User: A lone tryptophan sits at one side of the site on my target, a MutS-like N-terminal domain-containing protein from Bacteroidales.

Target: METNNQNQEKSLLESYNWMKSKHPDAVFLFRSGDSYEAYKGDAERIGHTLSIGVSKESVGDMGTIPVVSFPMADLDVNLPKLIRKGLRVAICDKR

Starting minibinder: MSLLEQLEEEVEKSTGPIVRIEVKYSLDEATKAFRELHRKLVEKSDGLQVAIITLERVEESDGDKSVFRFEIDSEPARKLQ

Folding the sequences together gives this model.
């Protein structure tokens, strides 16, 4: 387990599956650069709740999957909407 | 003491990887603290440890305040290393 003086990094797919296994009833927001992203079923739930488009995108080793993205600055407006709808929201950094 | 400071204290005094706390605040206060906590955890990680934090409303408001549950799970970052 090694990645340039660190443990070997897990693939994006492996990391995502592991996180979802630990918190299966949460929807995940990943910070990627200046945006938050959600994937697969989380993307569909978040997109529906926020009324924003869900696209199909190729995401690393996860393949072509549903994706929702919004600017980081919009979190102040979007997060309360998600919580008000009764979602449990998890937040992570993709880096 | 602010909500963010309260959350940070609970994390520091915990001996386990999972911290769970329920607090009564407004939605705006809870969501702001959630964002700020995440930012601070990312800054501290220096790329080595990333906790998963969750936020949920567990009781409806009877005014401008509701009960929110914060969960800070540091175990995923430890296992990913």

How do they meet?

Advisor: The structures and binding effects are all computed, not measured, and may be mistaken. That tryptophan, target W18, touches binder P76 and K79. The binder's second strand pairs with the backbone of target V89 and I91, while its second helix covers target L79, P80 and I83. Each candidate is compared with the parent, the best design so far.

User: What do the binder edits L27I, E71Y, E75T and L80K do?

Advisor: Predicted affinity is essentially unchanged, so the parent stays. On the helix, I27 keeps target P80 and I83 and adds R84. T75 settles against target W18, while Y71 and K80 find no lasting partner.

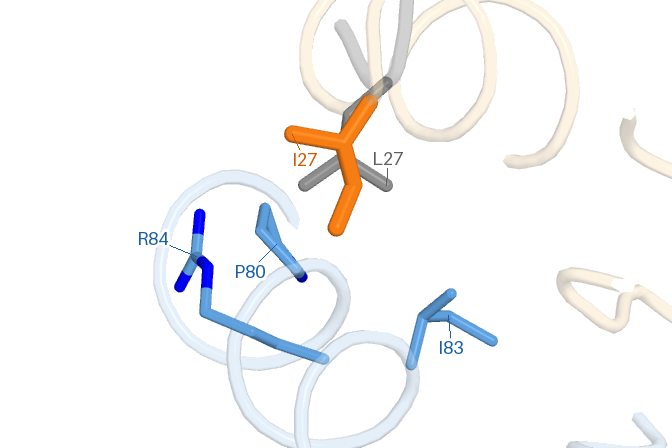
L27I beside target P80, I83 and R84, with the old side chain gray, the new one orange and the target blue. In every panel, a dashed line is a polar contact in that particular model; the description keeps to bonds found in a majority of the models.

User: And L48Q, T54W and K79A?

Advisor: Predicted affinity decreases. On the pairing strand, W54 reaches target H23, but neighboring binder I52 loses it, perhaps through crowding. In the tail, A79 gives up target W18, another possible cost.

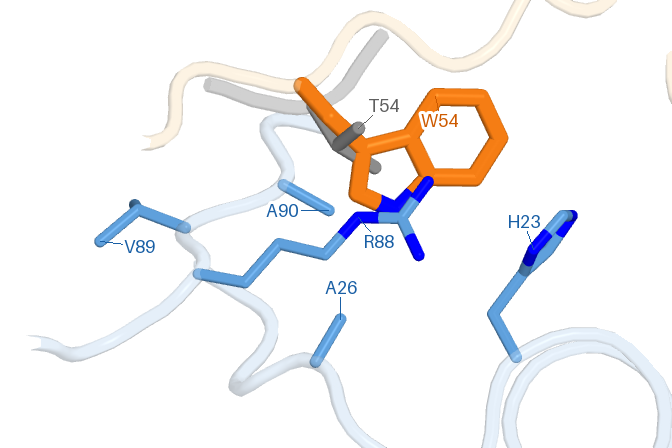
T54W near target H23, R88 and A90.

User: What about T31V, D46E and P76F?

Advisor: This candidate is computed to be unfavorable. V31 touches target L79 and P80 as threonine does, but F76 on the third strand loses proline's contact with target W18. E46 stays off the interface.

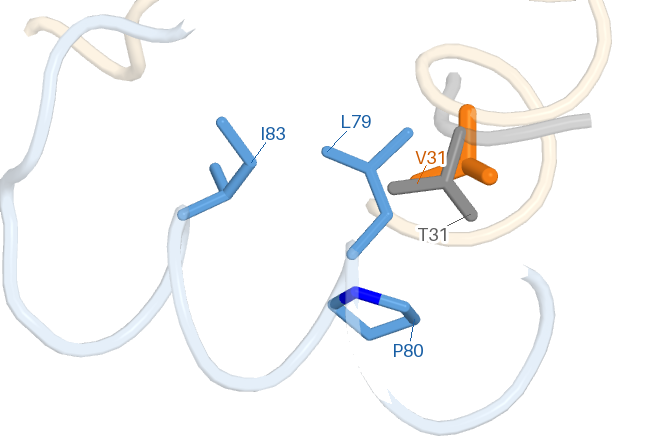
T31V with target L79, P80 and I83.

User: How do L27S, R35D and A51W fare?

Advisor: Predicted affinity decreases sharply. Small, polar S27 largely lets go of target P80 and I83. D35 loses the salt bridge to target D76 and brings a like charge to that area. Both plausibly loosen the helix's hold, while W51 only grazes the target.

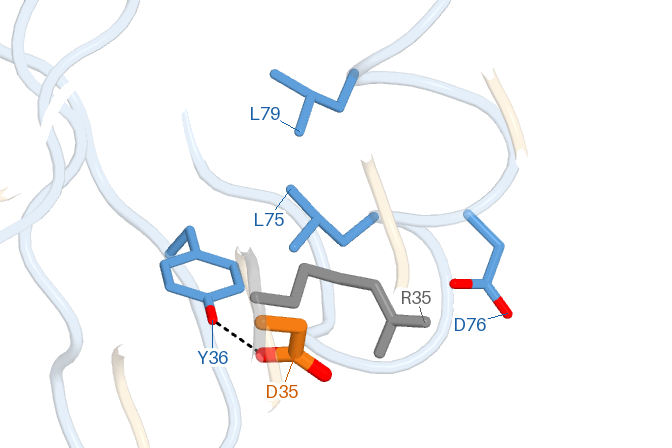
R35D among target Y36, L75, D76 and L79.

User: What follows from V42L, I52D and L55N?

Advisor: A large decrease in predicted affinity. D52 leaves target M19, H23 and F28 for a salt bridge with R88, and N55 loses target I83. The binder shifts, and its backbone hydrogen bonds to target V89 and I91 disappear. The hydrophobic side chains probably help hold the strands in register.

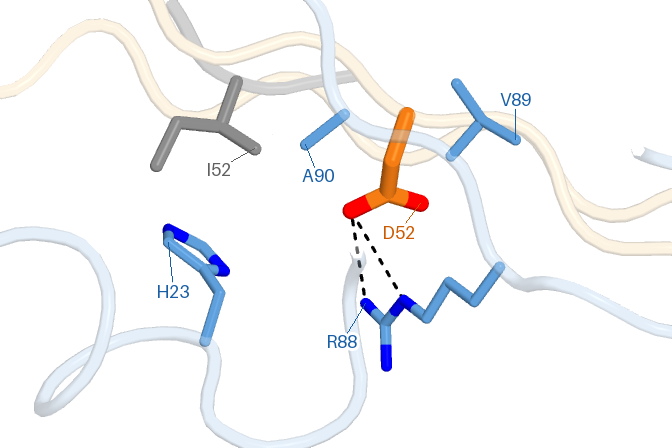
I52D near target H23, R88 and A90, with the old binder laid onto the new pose.

User: And V42T, L55F, E56R and L80E?

Advisor: Together they are computed to be strongly unfavorable. F55 preserves leucine's contacts, but R56 replaces a salt bridge to target R88 with a like-charge pairing, a plausible cost. E80 also loses the tail leucine's faint contacts.

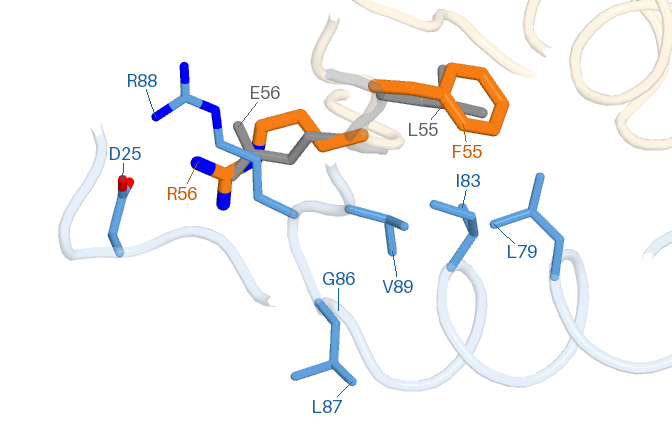
L55F and E56R with target I83, R88 and V89.

User: What happens with F34W, R35K and D73E?

Advisor: Predicted affinity decreases. W34 adds target A90, K35 keeps the bridge to target D76, and E73 gains one to target K22. However, binder I52 comes away from target M19, H23 and F28, which may outweigh those gains.

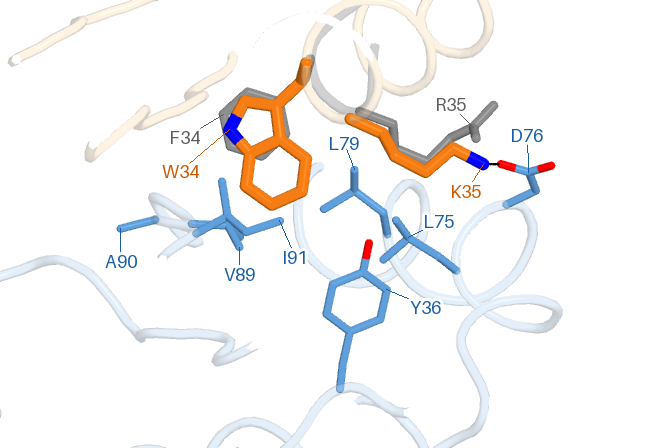
F34W and R35K with target L75, D76, L79 and I91.

User: How about T54I, L80F and Q81N?

Advisor: Predicted affinity increases, and this candidate becomes the parent. I54 keeps target R88 and A90 and adds H23 without displacing binder I52. F80 rests on target W18, where leucine only brushes the nearby surface, and N81 stays free. Added nonpolar packing at either spot could explain the gain.

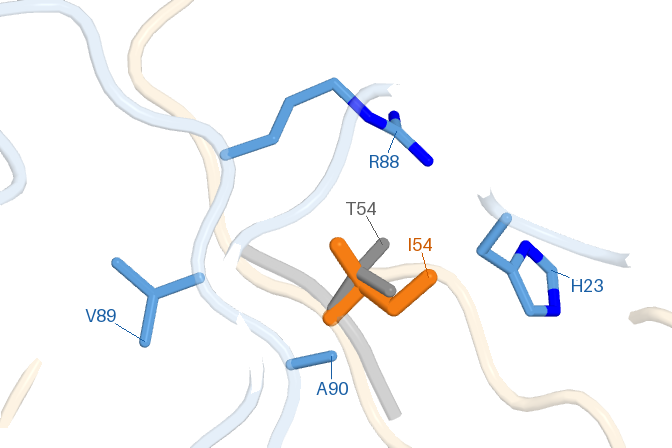
T54I beside target H23, R88 and A90.

User: What do T31S, S74L and K79Y do?

Advisor: They are computed to be favorable and are carried forward. Y79 holds target W18 and adds K10, perhaps because its ring offers a broader surface. The smaller S31 retains target L79 and P80, while L74 makes no stable contact. No edit can be credited alone.

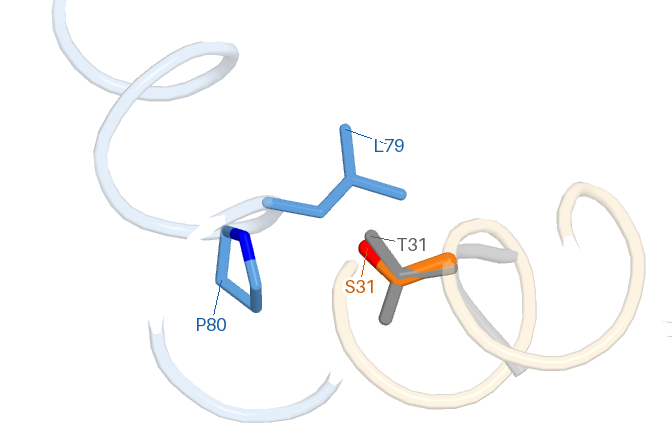
T31S next to target L79 and P80.

User: And S31V, I52S and E71S?

Advisor: Predicted affinity decreases. S52 seems too small and polar to cover target M19, H23 and F28, and S71 drops the salt bridge that this parent makes to target R88. V31 keeps serine's partners.

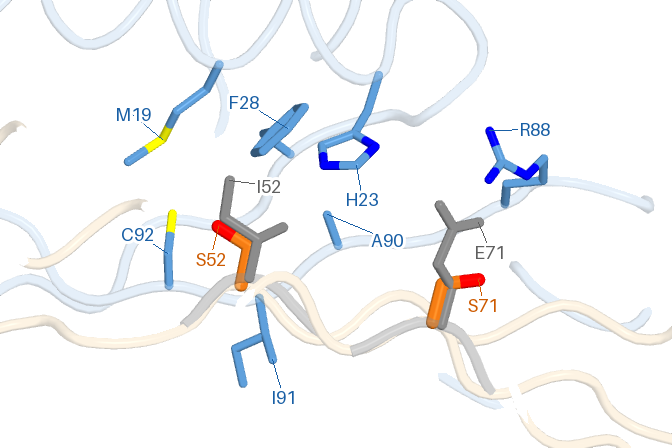
I52S and E71S with target M19, H23, F28 and R88.

User: What about I21K, Q49Y, I53V and D73T?

Advisor: The computed effect is neutral, so the parent stays. Y49 loses target M19 and D93, and T73 loses the hydrogen bond to target H23. V53 keeps its backbone bond to target I91. The contacts do not explain why the losses are tolerated.

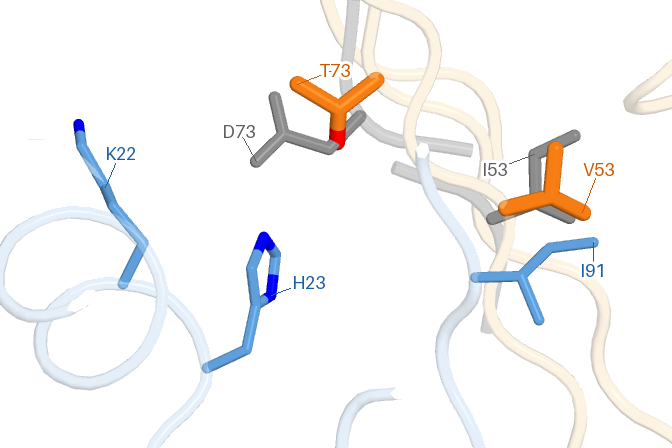
I53V and D73T with target K22, H23 and I91.

User: How do D28K, F34A, I53V and Y79F fare?

Advisor: Predicted affinity holds about level, and the edits are not kept. F79 still lies against target W18. A34 surrenders most of the ring's packing around target L79 and I91, with surprisingly little net effect.

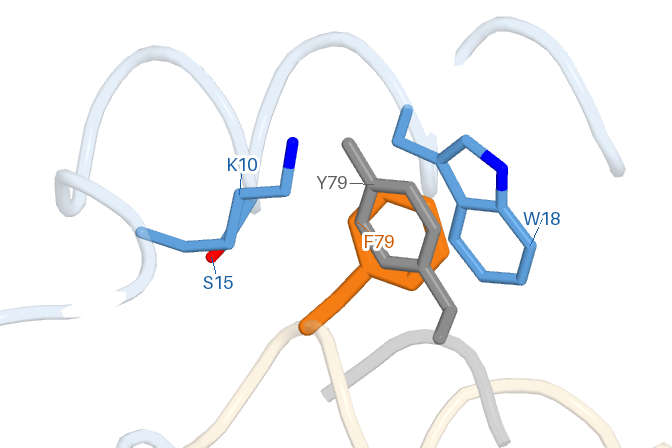
Y79F near target K10, S15 and W18, with the old binder laid onto the new pose.

User: And I53D, I54L and F80L?

Advisor: This set is computed to be unfavorable. D53 keeps the backbone bond but places a charge beside hydrophobic target I91, which may be costly. L54 has the same partners as isoleucine, while L80 loses target M19, which the parent's ring reaches.

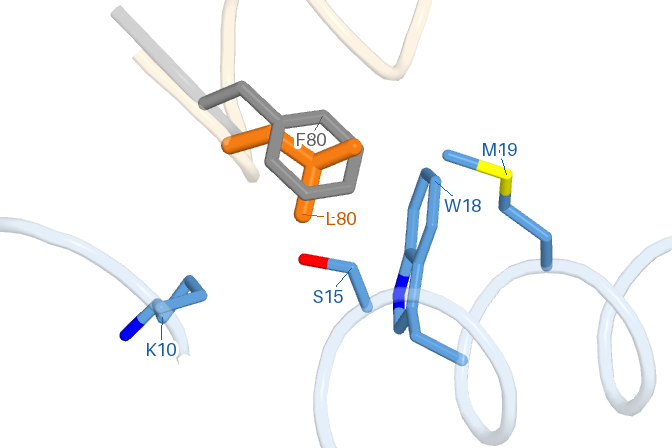
F80L among target K10, S15, W18 and M19.

User: What comes of L27I, S31N, Q49I and F80D?

Advisor: Predicted affinity decreases greatly. D80 abandons target K10, S15, W18 and M19, a patch that probably suits a ring better than a carboxylate. N31 also loses target P80, and I49 loses target M19 and D93. I27 keeps leucine's contacts.

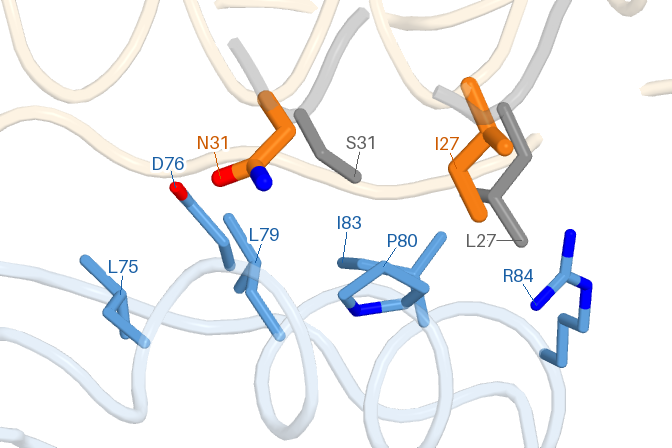
L27I and S31N with target L79, P80, I83 and R84.

User: What about F34W, A51F and F68M?

Advisor: These edits decrease predicted affinity. W34 adds target L75 and a hydrogen bond to the backbone of target V89, but M68 scarcely reaches target I83. Binder Q49 and Y79 also lose contacts, so the added bulk may disturb the fit elsewhere.

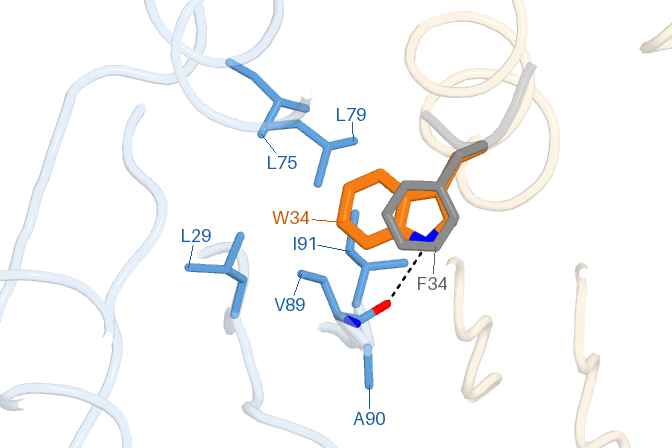
F34W among target L75, L79, V89 and I91.

User: And R35K, I53V, R57M and E75V?

Advisor: Predicted affinity increases, making this the parent. K35 keeps the bridge to target D76, and V53 the backbone bond to target I91. M57 trades a hydrogen bond to target R84's backbone for packing against I83. V75 stays on target W18 but loses the bridge to K22. Nonpolar contact may be worth more here than those polar links.

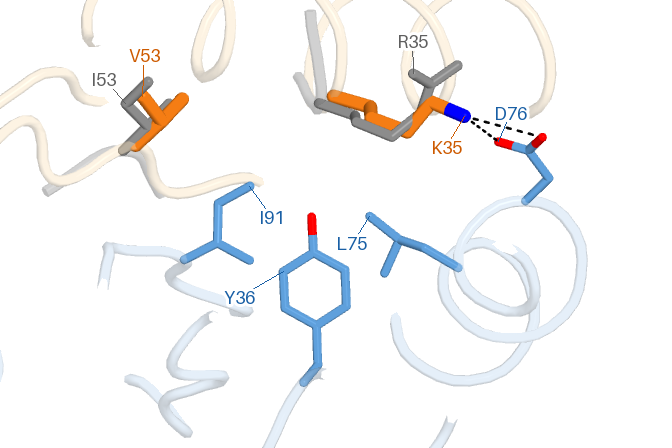
R35K and I53V with target L75, D76 and I91.

User: What do E5D, T15G and F34A do?

Advisor: Predicted affinity barely moves, and the parent stays. D5 and G15 are off the interface. A34 only skims target L79 and I91, and binder I52 loses target F28. The ring at binder position 34 again looks dispensable, which its contacts do not explain.

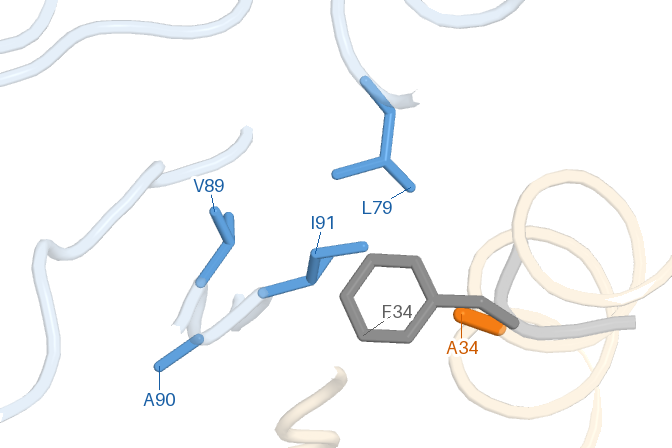
F34A beside target L79, V89 and I91.

User: Which design is best overall?

Advisor: The one carrying T31S, R35K, I53V, T54I, R57M, S74L, E75V, K79Y, L80F and Q81N. Its predicted affinity is far above that of the start, and its interface is modelled with confidence.

Final binder: MSLLEQLEEEVEKSTGPIVRIEVKYSLDEASKAFKELHRKLVEKSDGLQVAIVILEMVEESDGDKSVFRFEIDLVPARYFN

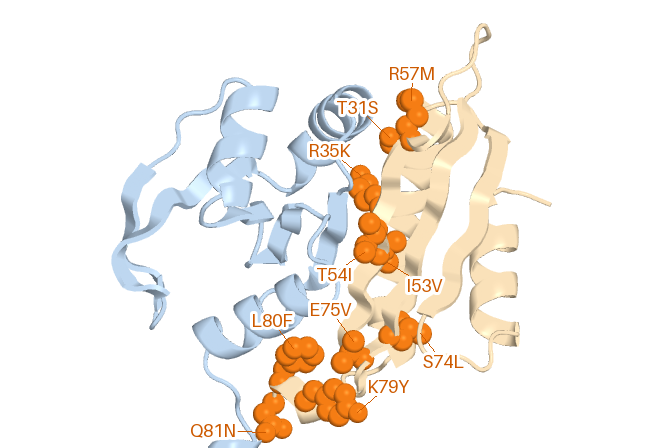
The final complex, with the target pale blue, the binder pale orange and side chains that differ from the start as orange spheres.

User: What does this target want from a binder?

Advisor: Because the edits come in groups, each preference is an inference. The predictions favor a binder strand whose positions 53 and 55 pair with the backbone of target I91 and V89. Medium-sized hydrophobic residues line it: I52 against target H23 and F28, V53, I54 over target A90, and L55 and M57 against target I83, which binder L27 and F68 also cover.

Around that strand, they favor a small residue at binder position 31, a positive charge at 35 facing target D76, and glutamate at binder 56 facing target R88. Near target W18, they favor nonpolar binder V75 and an aromatic tail, especially F80.

Candidates are computed to do worse with polar residues at binder positions 27, 52 or 55, acids at 35, 53 or 80, arginine at 56, or tryptophan at 34 or 54, so the predictions favor avoiding those.